# A Helical Minibinder on the Strands of a DUF3630 Protein

An exposed tryptophan is the most distinctive feature of this site. It sits in a strand of a DUF3630 family protein from *Thalassomonas*, and a binder must find a partner for its broad aromatic face. Around it lie small polar residues, short nonpolar stretches and a few charges.

Target sequence: MSQTSPYLPAKLAFPRQQMITLVFNQYWDQEDIEELSGLIFSVLGQASPKNTVTGADREDIHFYWRDRVYMLYFETNSQSCWIEAEMPENTALLAEMFALLAPALS

Starting binder, a 90-residue minibinder: FPGEEEIERLFFELFRLVEEEVDDERQRRQFTYQLRKAFEDFRGRRVTREELARELDRWLAIMQLRLGPEQREFVRKVKRVIEEMLRLLQ

Predicted complex (target, then binder):
Amino acid sequence: MSQTSPYLPAKLAFPRQQMITLVFNQYWDQEDIEELSGLIFSVLGQASPKNTVTGADREDIHFYWRDRVYMLYFETNSQSCWIEAEMPENTALLAEMFALLAPALS
Amino acid sequence: FPGEEEIERLFFELFRLVEEEVDDERQRRQFTYQLRKAFEDFRGRRVTREELARELDRWLAIMQLRLGPEQREFVRKVKRVIEEMLRLLQ
């Protein structure tokens, strides 16, 4: 049974192969971030949260995926969501992540 | 560093374009907020050249995803400004 989310379909981009940007289909606020990150992690598989740094209008979620650490960012005032590799040398690995996320979430 | 004054001028051009050409108030606030954050990081010297370039790339990418074809000319203007800023940051 597939579950439809009001936040999907999302739009994704991979500017200069440096980060993954995501735009969800609906306005979201800080209390929605758990649901949004859940959508992302369910697609990735083998993703597990490491820790979260919470600010007033943003969350920075550190997560493991395939033995590397990535950062998932949410910023409510700009409605921005993006993913970066924690270590710059792992940025090239984002291409595989984008290949999973883009068809599943768009 | 060389180009710093020109980068500041280009930030003000971006603010003007968003304020004057984005009709939807919510979108205008969203774009302005992220752009203002990047400007404050630049002016406060809280970011390297490479970090600022990534912030600008992110801002442009998110804007392009949100805007439809009717804003094509606006997007072209913004992209031209961002590309010049990126050139100065190299």
């Amino acid at each position: 049974m597939s579950q439809t989310s009001p936040y999907l379909p999302a739009k994704l981009a991979f500017p200069r192969q440096q980060m993954i940007t995501l735009v969800f289909n609906q306005y979201w606020d800080q209390e929605d971030i758990e649901e949004l990150s859940g959508l992302i992690f369910s697609v990735l598989g083998q993703a597990s949260p490491k820790n979260t740094v919470t600010g007033a209008d943003r969350e920075d979620i550190h997560f493991y995926w395939r033995d590397r650490v990535y950062m998932l960012y949410f910023e409510t005032n700009s409605q921005s969501c993006w993913i970066e590799a924690e270590m710059p040398e792992n940025t090239a690995l984002l291409a595989e992540m984008f290949a999973l996320l883009a068809p599943a979430l768009s | 560093f060389p180009g710093e004054e020109e980068i500041e001028r280009l930030f003000f051009e971006l603010f003007r374009l968003v304020e004057e050409e984005v009709d939807d108030e919510r979108q205008r606030r969203q774009f302005t907020y992220q752009l203002r954050k990047a400007f404050e990081d630049f002016r406060g010297r809280r970011v390297t050249r490479e970090e600022l370039a990534r912030e600008l790339d992110r801002w442009l990418a998110i804007m392009q995803l949100r805007l439809g074809p009717e804003q094509r000319e606006f997007v072209r203007k913004v992209k031209r400004v961002i590309e010049e800023m990126l050139r100065l940051l190299q």

The tryptophan is the target's Trp82. Binder helix 3 supplies its partner, Arg58, which also packs against the target's Met19. Further along helix 3, Leu65 covers target residues Lys11, Leu12, Ala13 and Val23, while helix 2 reaches the target's Glu75, Asn77, Ser78 and Gln79. All structures and effects described here are computed; none has been measured by experiment. Each variant is compared with the incumbent, the best design so far.

## Helix 3 along the Lys11 strand

The first variant combines R58N, A61M, L65M and L86V. From what the model says, this set likely diminishes binding by a wide margin. In the incumbent, Arg58 packs on the target's Met19 and Trp82, Ala61 on Pro15, and Leu65 on the Lys11 strand; Leu86, in helix 4, only grazes Arg16. The variant's placement is too uncertain for its new contacts to be read, and the four mutations cannot be separated. The incumbent stays.

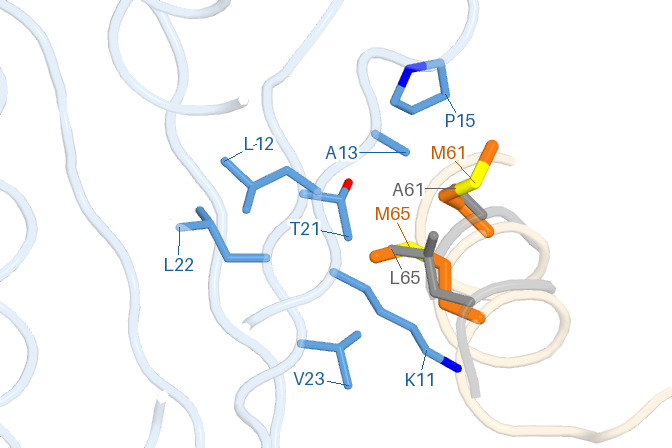
L65M and A61M beside target residues Lys11, Ala13, Pro15 and Val23, with the old side chains gray, the new ones orange and the target's residues blue. Here and below, any dashes link polar atoms that lie close in one sampled model; a bond that most other predictions lack is treated as absent in the text.

The next variant carries L65F alone. Should L65F be adopted, the target is predicted to be held far more weakly. Yet Phe65 keeps every listed contact of Leu65, including the hydrogen bond from its backbone to the target's Lys11. Nearby, Arg54 even gains a salt bridge with the target's Glu84, while Ala61 loses Pro15. The contacts do not explain the size of the drop; perhaps the larger aromatic ring fits poorly. Leu65 is retained.

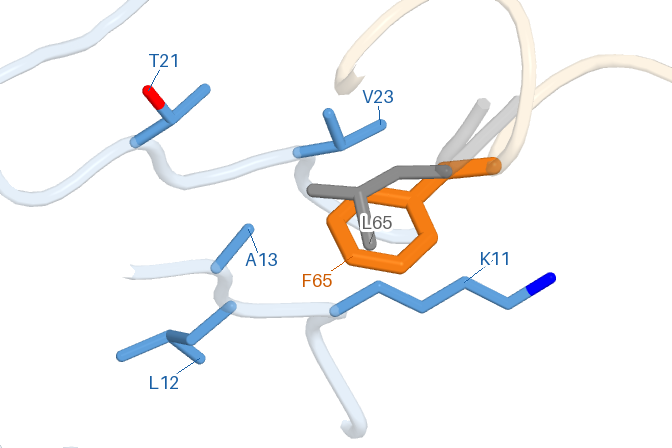
L65F beside target residues Lys11, Leu12, Ala13, Thr21 and Val23.

## Helix 3 across Thr21 and Ser80

Now Y33H, Q34W, A61L and I62Q arrive together. Predicted outcome of the set: it strongly destabilizes the complex with the target. His33 keeps a hydrogen bond to the target's Asn77 but loses Glu75, and Trp34 adds packing on Asn77. Leu61 still meets Pro15, and Gln62 still meets Thr21 and Ser80. The whole pose shifts, however, and Gln30 and Arg54 lose their target contacts. No single mutation can be blamed, and the incumbent stands.

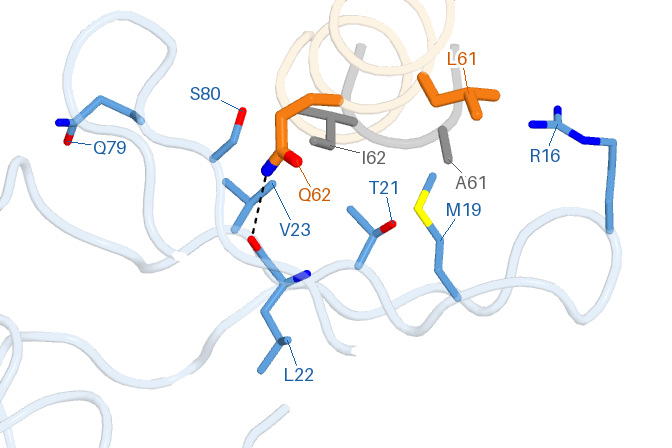
I62Q and A61L beside target residues Met19, Thr21, Val23 and Ser80.

I62K tests the same helix 3 position by itself. From what the model says, I62K likely diminishes binding. Ile62 packs on the target's Thr21 and Ser80. Lys62 gives up that packing for hydrogen bonds to Ser80 and to the backbone of Ser78, while neighboring Arg66 loses its own bond to Ser78. The likely cost is a charge placed where a nonpolar side chain had packed. Ile62 remains.

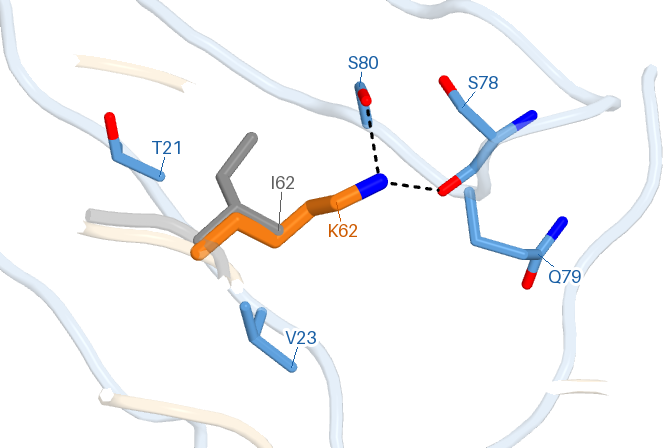
I62K beside target residues Thr21, Ser78, Gln79 and Ser80.

One turn further along is R66E. Should R66E be adopted, the target is predicted to be held more weakly. Arg66 packs on the target's Val23 and Gln79 and hydrogen-bonds to the backbone of Ser78 and Gln79. Glu66 keeps only the contact with Val23. Reversing the charge probably suits this spot badly. Arg66 is kept.

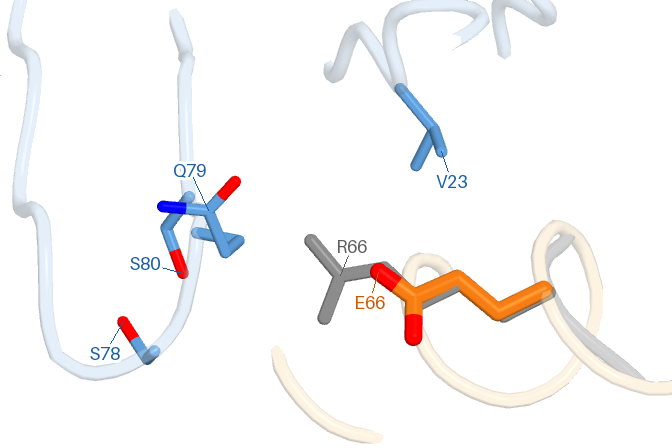
R66E beside target residues Val23, Ser78, Gln79 and Ser80.

The next variant is A61S, a small change on the same helix. Predicted outcome of A61S: it stabilizes the complex with the target. Ala61 touches only Pro15, whereas Ser61 packs on both Pro15 and Thr21 and hydrogen-bonds to Thr21. Leu65 also gains contact with Thr21, and Arg26 of helix 2 with Tyr27. A small polar side chain plausibly suits a neighbor that is itself small and polar. A61S is carried forward in the new incumbent.

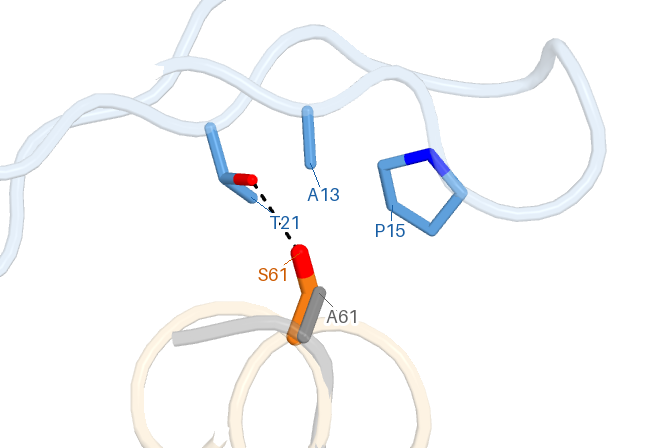
A61S beside target residues Ala13, Pro15 and Thr21.

## Helix 3 near Trp82 and Arg16

R58Y replaces the partner of the target's tryptophan. From what the model says, R58Y likely diminishes binding severely. Arg58 packs on Met19 and Trp82; with Tyr58, the model no longer settles on a reliable placement. Tyrosine is aromatic but lacks arginine's positive charge, which may be what favors arginine beside Trp82. Arg58 stays.

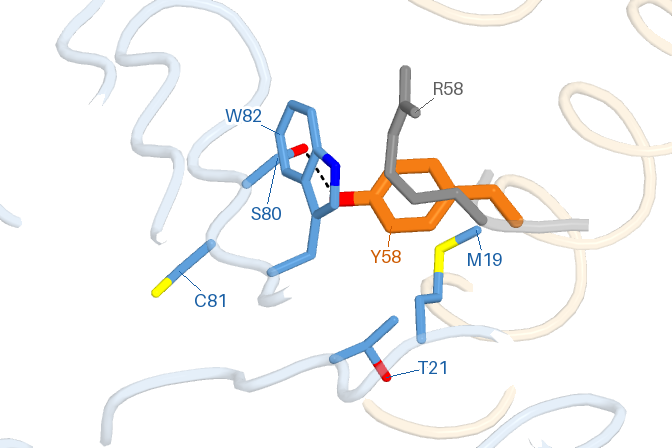
R58Y beside target residues Met19, Ser80 and Trp82.

A fourfold variant follows: Y33V, D57V, R58L and L65K. Should this set be adopted, the target is predicted to be held far more weakly. The incumbent's Tyr33 meets Glu75 and Asn77, its Asp57 forms a salt bridge with the target's Arg16, and its Arg58 and Leu65 hold the contacts already described. The variant has no dependable pose. Losing two charged side chains and burying a new one may all contribute, but their shares are unknown. The incumbent is unchanged.

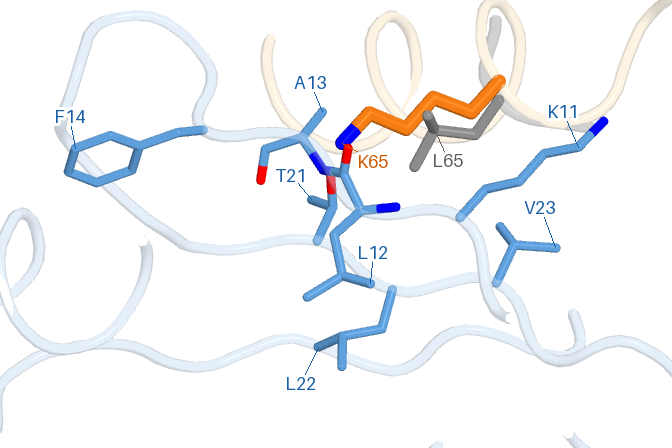
L65K, laid onto the earlier design's pose, beside target residues Lys11, Leu12, Ala13 and Val23.

## Helix 2 beside Asn77 and Ser78

Here Q30N, Q34A, D57I and W59H are combined. Predicted outcome of the set: it stabilizes the complex with the target. Asn30 keeps the packing of Gln30 on Ser78 and Gln79 and adds a hydrogen bond to the backbone of Asn77. Ala34 nearly leaves Ser78. Ile57 trades the salt bridge with Arg16 for packing on Pro15, Arg16 and Met19, and residue 59 has no steady target contact either way. Binder Tyr33 now hydrogen-bonds to the target's Asp57, and Lys37 forms a salt bridge with Glu75. The gain belongs to the group, and all four mutations are carried forward.

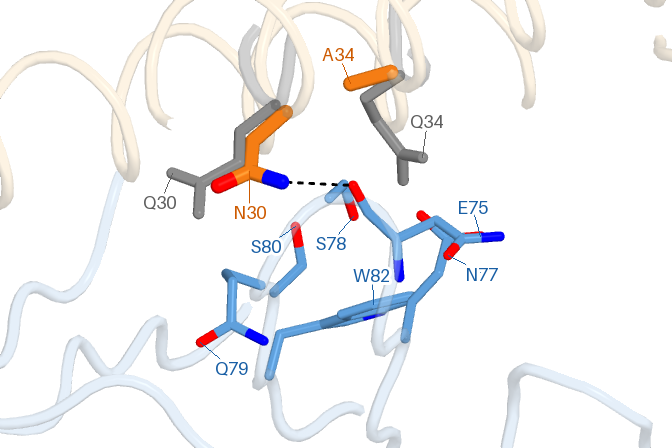
Q30N and Q34A beside target residues Glu75, Asn77, Ser78 and Gln79.

Next come N30D, Y33H, K37L and E83P. From what the model says, this set likely diminishes binding. Asp30 loses the hydrogen bond to Asn77, His33 retains only its packing on Asn77, and Leu37 loses the salt bridge with Glu75. Residue 83 has little contact before and none after. Losing the lysine's positive charge beside Glu75 is one plausible cost among several. The incumbent stays.

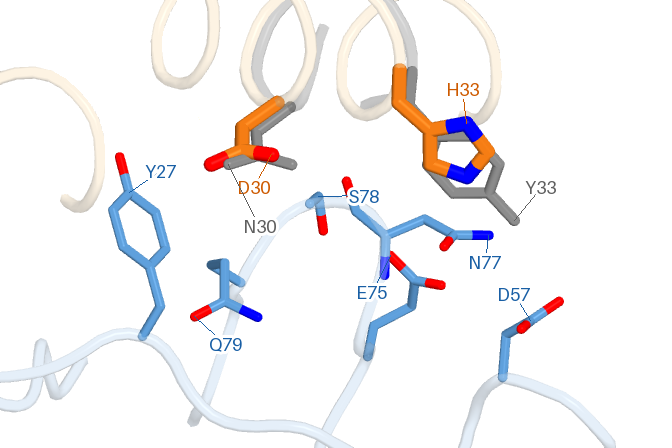
N30D and Y33H beside target residues Asp57, Glu75, Asn77 and Ser78.

## Both helices around Tyr27, Met19 and Val23

R26V, R54I, R58F and S61V are made together. Should they be adopted, the target is predicted to be held far more weakly. They replace Arg26 on Tyr27, Arg54 on Met19, Arg58 on Met19 and Trp82, and Ser61 with its hydrogen bond to Thr21. No trustworthy pose emerges. The set removes three positive charges and one hydroxyl, a plausible but unseparated burden. None is adopted.

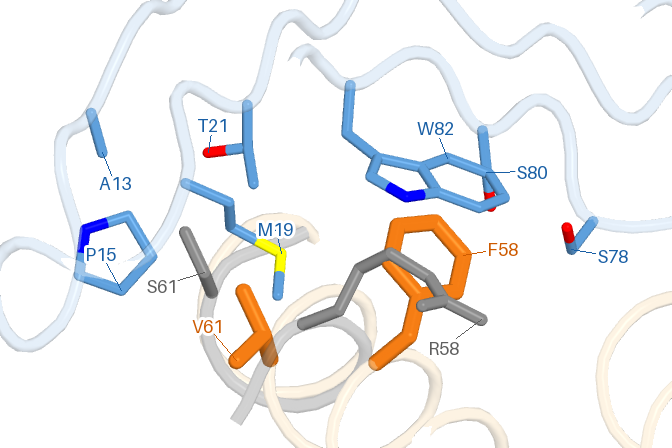
R58F and S61V beside target residues Pro15, Met19, Thr21 and Trp82.

Another set joins R26K, R58G, R66S and E83R. Predicted outcome of the set: it strongly destabilizes the complex with the target. The incumbent's Arg58 and Arg66 engage Trp82 and the backbone of Ser78 and Gln79, respectively; Glu83 only skims Arg16. The new contacts cannot be read with confidence. Glycine and serine are much shorter than arginine, so lost reach is a reasonable inference, though not an isolated one. The incumbent holds.

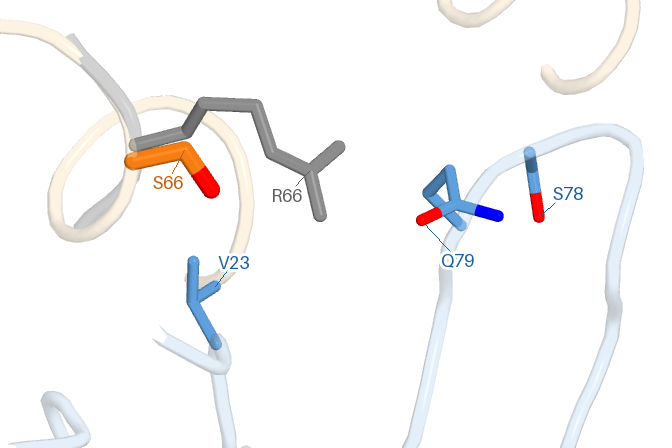
R66S, laid onto the earlier design's pose, beside target residues Val23, Ser78 and Gln79.

## The binder's first loop and the Val23 contact

G3H lies in the loop before the first helix. From what the model says, G3H likely has almost no effect on binding. Neither Gly3 nor His3 makes a steady target contact, which fits the result. The mutation is not carried forward.

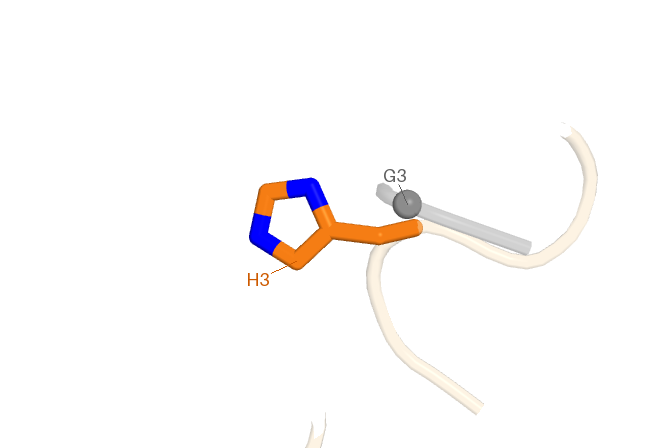
G3H in the binder's first loop, with no target residue close enough to be drawn.

F1M, F42M, R66Q and V75G come next. Should they be adopted, the target is predicted to be held about equally tightly. Only residue 66 touches the target: Gln66 keeps Val23 but loses Gln79 and the backbone hydrogen bonds. Asn30 and Tyr33 lose hydrogen bonds too, so the contacts do not explain why the prediction barely moves. The incumbent is retained.

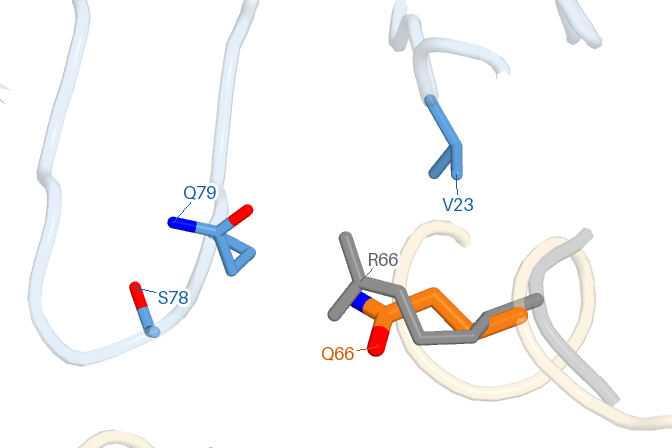
R66Q beside target residues Val23, Ser78 and Gln79.

## Glu75 and Thr21 revisited

R26K, N30K, Y33D and K37E all fall on helix 2. Predicted outcome of the set: it destabilizes the complex with the target. Lys30 barely reaches Asn77 and Gln79, and the other three new residues make no steady contact. Asp33 and Glu37 put negative charges where the incumbent approaches Glu75, so repulsion may contribute. The incumbent remains.

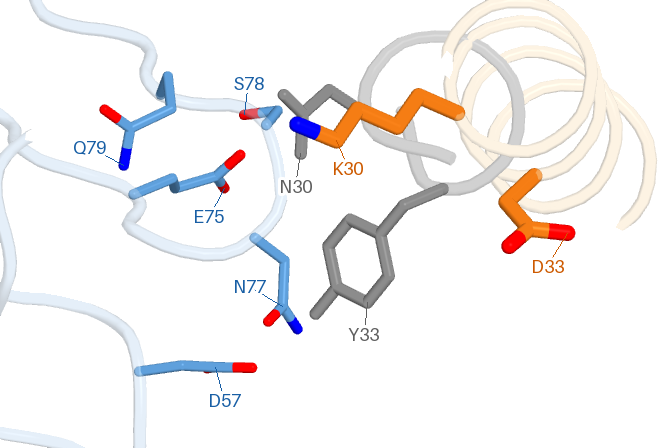
N30K and Y33D beside target residues Asp57, Glu75, Asn77 and Ser78.

I62T returns to helix 3. From what the model says, I62T likely has little or no effect on binding. Thr62 only brushes Thr21 and Val23, and helix 2 loses both the Tyr33 bond to the target's Asp57 and the Lys37 salt bridge. The contacts suggest a loss that the prediction does not show. Ile62 stays.

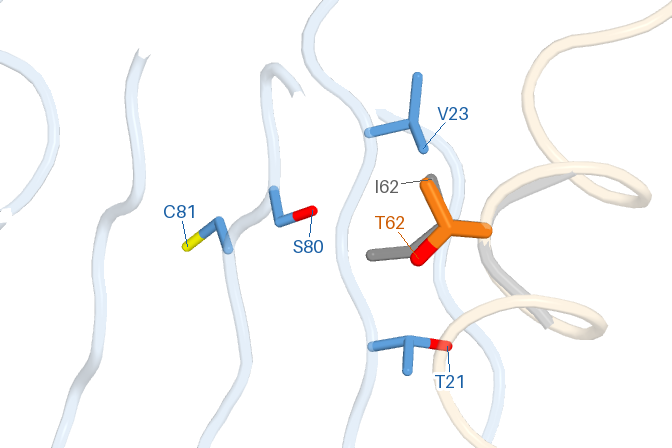
I62T beside target residues Thr21, Val23 and Ser80.

The best design is therefore the incumbent carrying Q30N, Q34A, D57I, W59H and A61S, predicted to bind far better than the starting design.

Final binder: FPGEEEIERLFFELFRLVEEEVDDERQRRNFTYALRKAFEDFRGRRVTREELARELIRHLSIMQLRLGPEQREFVRKVKRVIEEMLRLLQ

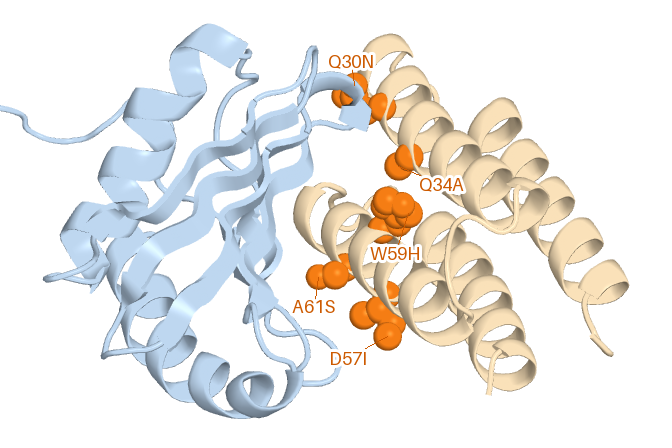
The whole final complex, with the target pale blue, the binder pale orange and the side chains that differ from the start shown as orange spheres.

## What this target wants from a binder

The predictions favor helix 3 as the core of the interface. Position 58 calls for arginine against Met19 and Trp82: tyrosine alone is strongly disfavored, and every set that replaces this arginine also fares far worse. Position 65 favors leucine over phenylalanine on the Lys11 strand, while methionine and lysine appear only in poor sets. Position 61 favors serine, small and able to hydrogen-bond to Thr21.

Position 62 accepts isoleucine or threonine about equally, but lysine is disfavored. At position 66, arginine is the safe choice and glutamate is best avoided; glutamine passes without clear loss, though only within a group.

Helix 2 offers softer lessons, because its mutations always come in sets. The best design pairs Asn30 with the Asn77 backbone, Tyr33 with Asp57 and Lys37 with Glu75, and sets that disturb all three residues are predicted to be worse. Isoleucine at position 57 belongs to a favorable set, but its own share is unknown. Above all, the predictions advise against giving up Arg58 or adding negative charge near Glu75, and they caution that a full list of contacts, as with Phe65, does not guarantee a better design.